A helical minibinder against a DUF4404 domain-containing protein

We start with a 94-residue minibinder, two helices joined by a loop, lying against the helices of a DUF4404 domain-containing protein from Pirellulaceae. Every structure and outcome here is a computed prediction, plausible but never checked by measurement.

The target, possibly one domain of the full protein: MRTELEKTLDQLHLQLQDVSELDEDEREQLRETIAKIKSSLDESEVNSHSLATGLQTATQSFSDTHPKLTENLGRVADMLSQMGI

The starting binder: SPPAKKLKKLLKKFIETAQDYQKIKKNAEKLLKKMVKRAKKKGKNLKKTKAIANLILTTLVDKMADILNDMLEEIIAAAEAVMEERKAKAAANS

This is the structural model for those sequences.
Amino acid sequence: MRTELEKTLDQLHLQLQDVSELDEDEREQLRETIAKIKSSLDESEVNSHSLATGLQTATQSFSDTHPKLTENLGRVADMLSQMGI
Amino acid sequence: SPPAKKLKKLLKKFIETAQDYQKIKKNAEKLLKKMVKRAKKKGKNLKKTKAIANLILTTLVDKMADILNDMLEEIIAAAEAVMEERKAKAAANS
């Protein structure tokens, strides 16, 4: 899960160095920014275990720009309701 | 039952992952805003820096959404297996 995000950031970083005309200072800033984002991948913690809260969190954070995700969340919620969960 | 146990594990993993990704997204937004602010203060090409920041954020979020959707597809399959198990038990008992 996090390894895939890290690979995606690394691939994007390489692509940006190849196609962007960055001066030395801009390259250093980009590298530092990506490194800080990658560091946050290692520091996360799990705080909520409620099904309702978890589903609401995923919808709230991503739903505006990802309609397939929203559709699948609704389908899952319906299926869980049918099972009495 | 094995399908019900798998569904419960997948739901827990999804919730944990979604909460994790929300925190990472917020932190990335903060860091990318700082990158843009620094570019403005140093007289760099602000339009290019904003485009780079947006590309990093949208690429990261799109990947997060892909991973979450793949997990939901696994959850749907596990839920269908629970429903089929219940149907088979009902038919056998009728």

The binder's first helix sets Leu11 and Phe14 against target leucines, and Tyr21 against target Leu5 and Phe62. Its second helix runs from target Leu16 past Phe62 to Val76 and Met79. Around the loop, binder lysines meet an acidic patch. We compare each trial with the parent, the best design so far, and all substitutions are in the binder.

In the first trial, introducing Lys13→Ala/Lys44→Leu is predicted to impair binding severely. Binder Lys13 only grazes target Met1, whereas Lys44 forms salt bridges with target Asp23 and Asp25. The variant cannot be placed reliably on the target. Losing the charge that faces those aspartates is the likelier cause, though neither substitution is tested alone.

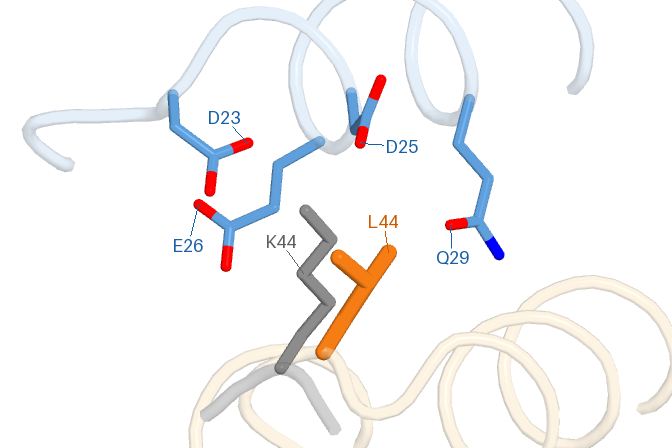
Lys44→Leu near target Asp23, Asp25 and Glu26, with the old side chain gray, the new one orange and target residues blue. Dashes in these pictures mark polar contacts in a single prediction; only those that persist from model to model count as bonds in the text.

Given Tyr21→Met/Ile24→Gln, predicted binding drops sharply. In the parent, Tyr21 rests on target Leu5 and Phe62, and Ile24 on target Leu41. Again no dependable complex emerges, perhaps because removing a ring and adding a polar amide weakens this hydrophobic stretch.

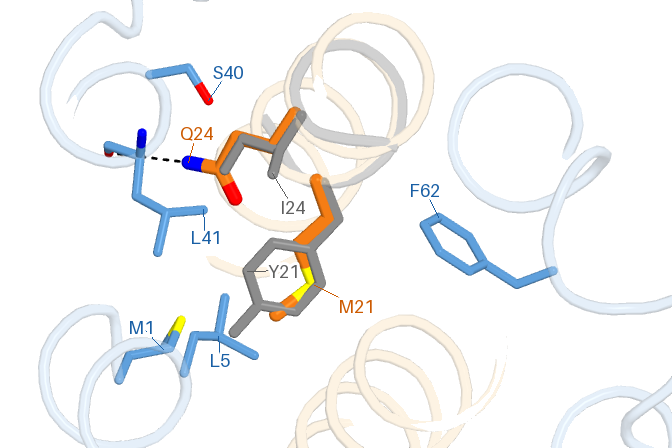
Tyr21→Met/Ile24→Gln with target Leu5, Leu41 and Phe62.

The Asp20→Lys/Leu31→Glu variant is modelled to engage the target more strongly than the parent. Binder position 20 exchanges a salt bridge to target Arg2 and a hydrogen bond to target Ser44 for contact with target Val46. Glu31, like the leucine, lies against target Lys36 and Ile37, where its charge may complement the lysine. We cannot divide the credit, and both substitutions go forward.

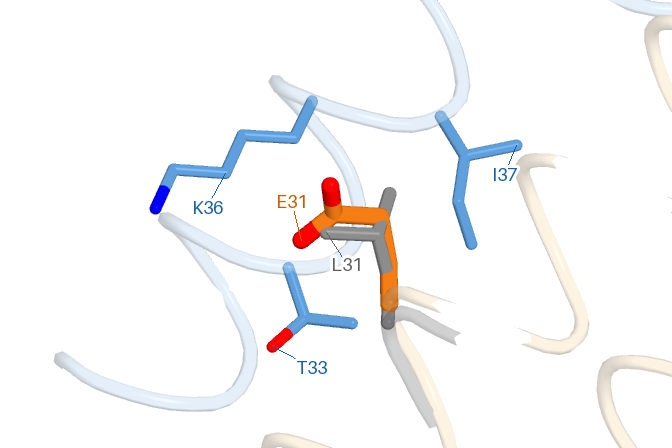
Leu31→Glu beside target Thr33, Lys36 and Ile37.

What Arg86→Leu produces is essentially unaltered predicted binding. The arginine leans on target Met83 and hydrogen-bonds to its backbone, while leucine hardly reaches it. That peripheral bond seems dispensable, and we keep the parent.

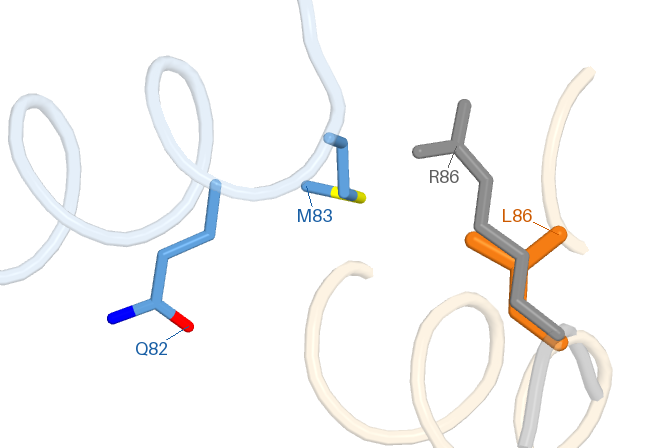
Arg86→Leu with target Gln82 and Met83.

Computed binding strength for Tyr21→Met/Arg38→Lys seems level with the parent. Binder Met21 retains target Phe62 and touches target Met1 instead of Leu5. Lys38 gives up the arginine's bonds to target Asp25 and Gln29 and sits near the like charge of target Lys36. Tolerance of methionine here casts suspicion on Ile24→Gln in the earlier pair, although the parents differ.

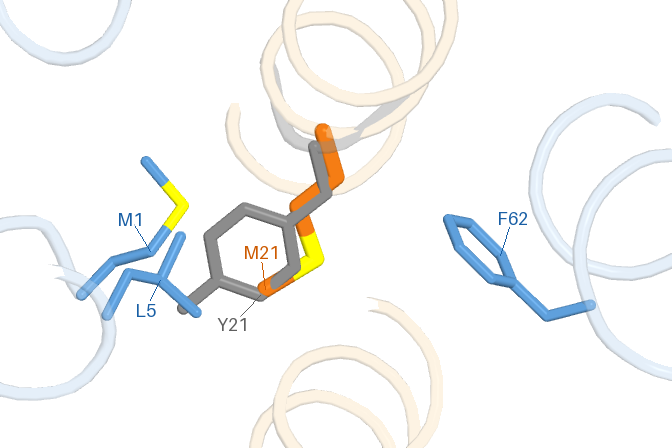
Tyr21→Met among target Met1, Leu5 and Phe62.

In this binder, Asn27→Ser/Ile75→Ser does not appreciably alter predicted binding. The shorter Ser27 loses a hydrogen bond to target Ser40, and Ser75 lets go of target Val76. Contacts gained elsewhere, including a bond from binder Lys20 to the backbone of target Leu41, may compensate.

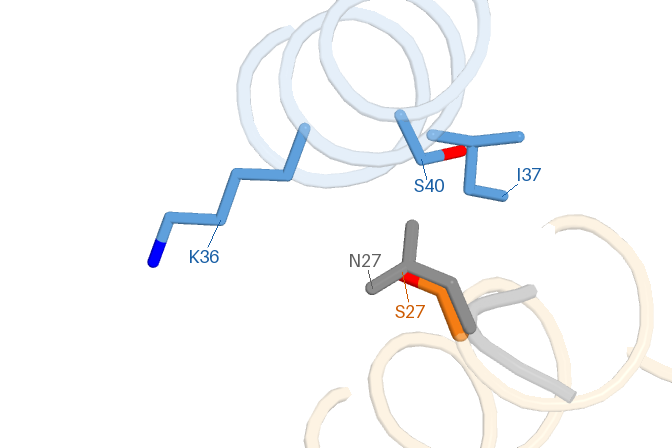
Asn27→Ser near target Lys36, Ile37 and Ser40.

When introduced into the parent, Lys23→His has no clear effect on modelled binding. Lysine hydrogen-bonds to the backbone of target Glu45, and histidine bonds to target Glu43 instead. One polar contact apparently stands in for the other.

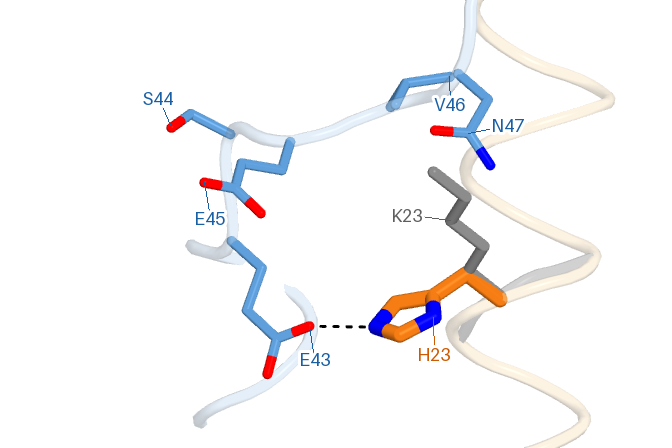
Lys23→His alongside target Glu43, Ser44 and Glu45.

Binding, given Lys23→Gln/Met64→Glu, is expected to stay level. Binder position 23 shifts from target Glu45 to Ser44, while Glu64 keeps the methionine's contacts with target Leu5 and Phe62. A charge is an odd fit beside those residues, but glutamate's methylene groups may supply enough packing.

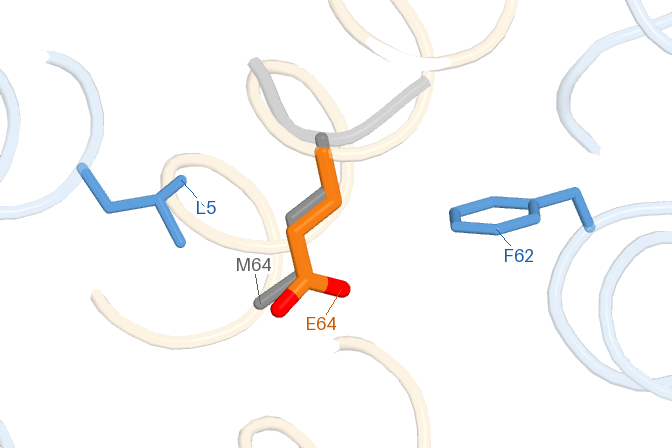
Met64→Glu with target Leu5 and Phe62.

The Lys63→Met variant is predicted to engage the target about as strongly as the parent. Lysine forms a salt bridge with target Glu4 and lies along target Leu5 and Thr8. Methionine keeps only the leucine contact, suggesting that the bridge adds little overall.

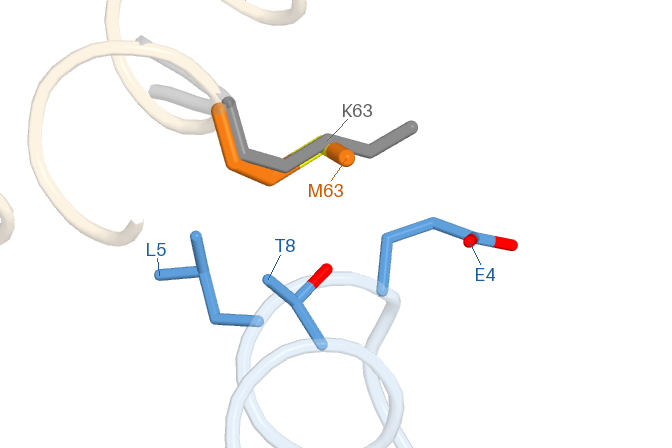
Lys63→Met beside target Glu4, Leu5 and Thr8.

What Met83→Gln yields in the model is much the same binding. The binder's methionine touches target Met79, Gln82 and Met83, and glutamine retains only the last of these. This end of the helix appears forgiving.

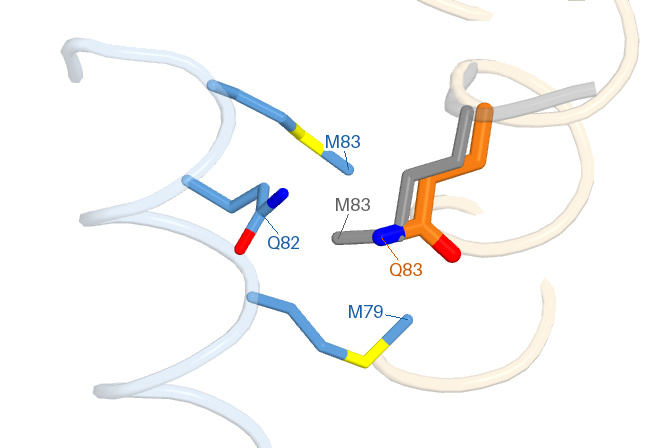
Binder Met83→Gln with target Met79, Gln82 and Met83.

Predicted binding strength for Glu16→Lys/Asn69→Gln seems on a par with the parent. Binder position 16 leaves target Val46. Gln69 stays against target Lys68 but loses the asparagine's contact with target Leu69 and its hydrogen bond to target Asn72, so that bond looks optional.

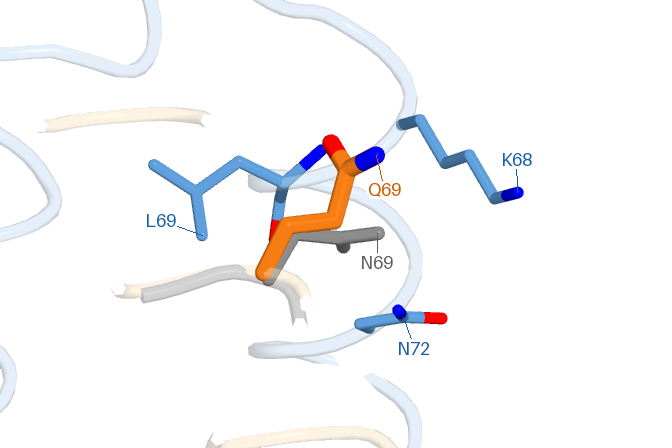
Asn69→Gln near target Lys68, Leu69 and Asn72.

In this binder, Arg38→His/Glu73→Leu boosts predicted binding. His38 still rests on target Gln29, without the arginine's hydrogen bond to it or salt bridge to target Asp25. Leu73 gives up a bridge to target Lys68 and merely brushes target Asn72. The contacts do not explain the gain, and neither substitution is isolated. The pair joins the parent.

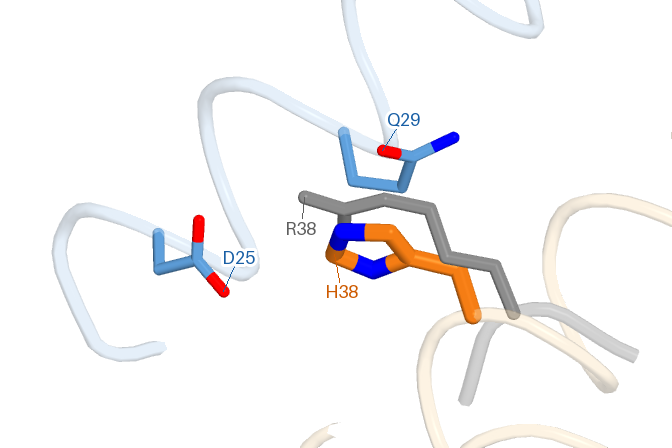
Arg38→His with target Asp25 and Gln29.

Introduced into this new parent, Ile56→Met/Asn69→Tyr greatly impairs computed binding. Binder Met56 keeps target Leu12 and Leu16 and also reaches target Leu30 and Ile34. Tyr69 trades the hydrogen bond for packing across target Lys68, Leu69 and Asn72. Meanwhile, binder Leu55 and Ile67 lose their target leucines, so the new side chains may be displacing other parts of the helix.

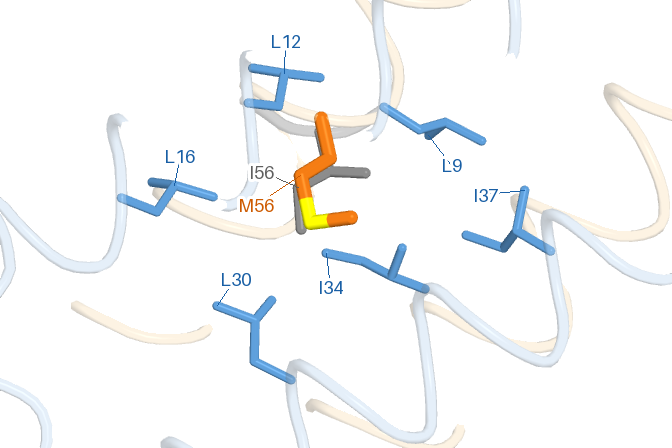
Ile56→Met among target Leu12, Leu16, Leu30 and Ile34.

Given Ile15→Glu, predicted binding rises. Isoleucine sits on target Leu51 and Gly54, while glutamate keeps the glycine and turns toward target His49 and Ser50. A carboxylate plausibly suits that polar loop, although no specific bond appears. We carry this substitution forward.

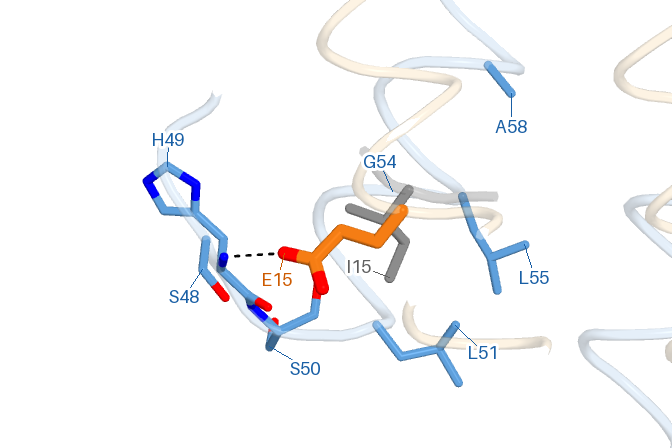
Ile15→Glu beside target His49, Ser50, Leu51 and Gly54.

The Asn69→Tyr variant is modelled to engage the target far less strongly than the parent, so tyrosine alone suffices for a large loss. Its ring again covers target Lys68, Leu69 and Asn72, and on the other helix binder Gln22 loses target Thr57 and Ser61. Since glutamine also lacks the asparagine's hydrogen bond yet is tolerated, bulk is the likelier problem.

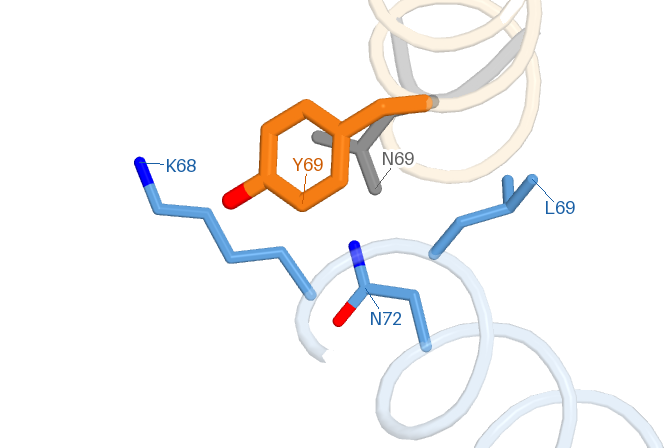
Asn69→Tyr with target Lys68, Leu69 and Asn72.

What Lys25→Glu/Ile75→Val produces is weaker predicted binding. Binder Lys25 donates a hydrogen bond to the backbone of target Ser61, which glutamate cannot do, and binder Gln22 loses its bond to that serine too. Val75 still touches target Val76. With even serine tolerated at binder position 75 in another pair, suspicion falls on the charge reversal.

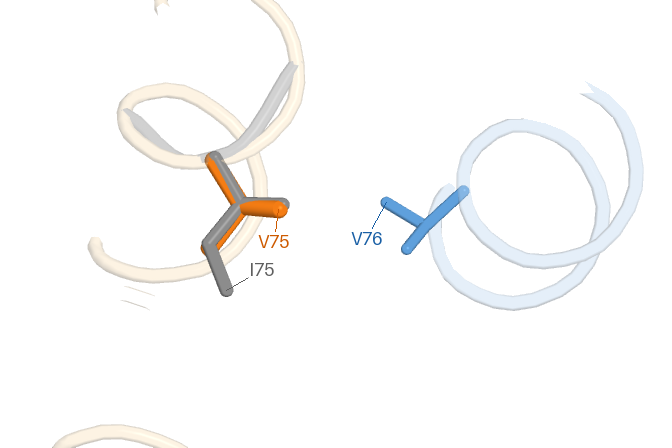
Ile75→Val against target Val76.

The best design overall carries Ile15→Glu/Asp20→Lys/Leu31→Glu/Arg38→His/Glu73→Leu. Its interface is modelled with confidence, and it is predicted to bind far better than the start.

Its sequence: SPPAKKLKKLLKKFEETAQKYQKIKKNAEKELKKMVKHAKKKGKNLKKTKAIANLILTTLVDKMADILNDMLLEIIAAAEAVMEERKAKAAANS

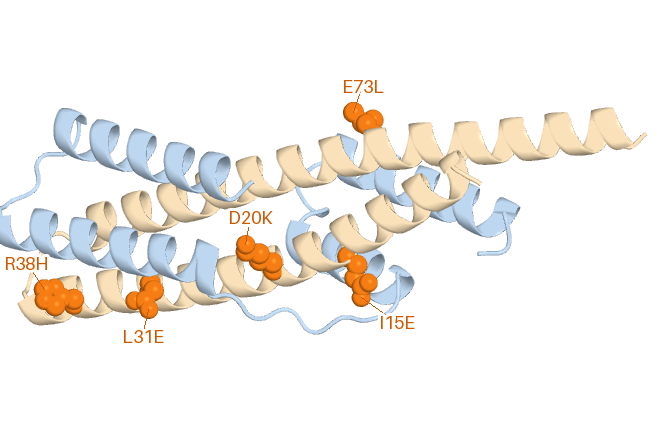
The whole final complex, with the target pale blue, the binder pale orange and side chains that differ from the start as orange spheres.

So what does this target want? The predictions favor a long hydrophobic face, with binder Leu11, Phe14, Tyr21 and Ile24 on one helix and Ile56, Leu60, Leu72 and Ile76 on the other, though most of these are known only from their contacts. Around that face, they appear to favor lysine at binder position 44 for the acidic patch, and at 25 for the backbone of target Ser61. They favor glutamate at binder position 15 on its own, and Lys20 with Glu31 and His38 with Leu73 as pairs.

Binder positions 23, 63, 83 and 86 each accept a different side chain with little predicted change. The predictions argue most clearly against a bulky ring at binder position 69, where an amide fits. More tentatively, they argue against making position 24 polar, removing the positive charge at 44 or reversing it at 25.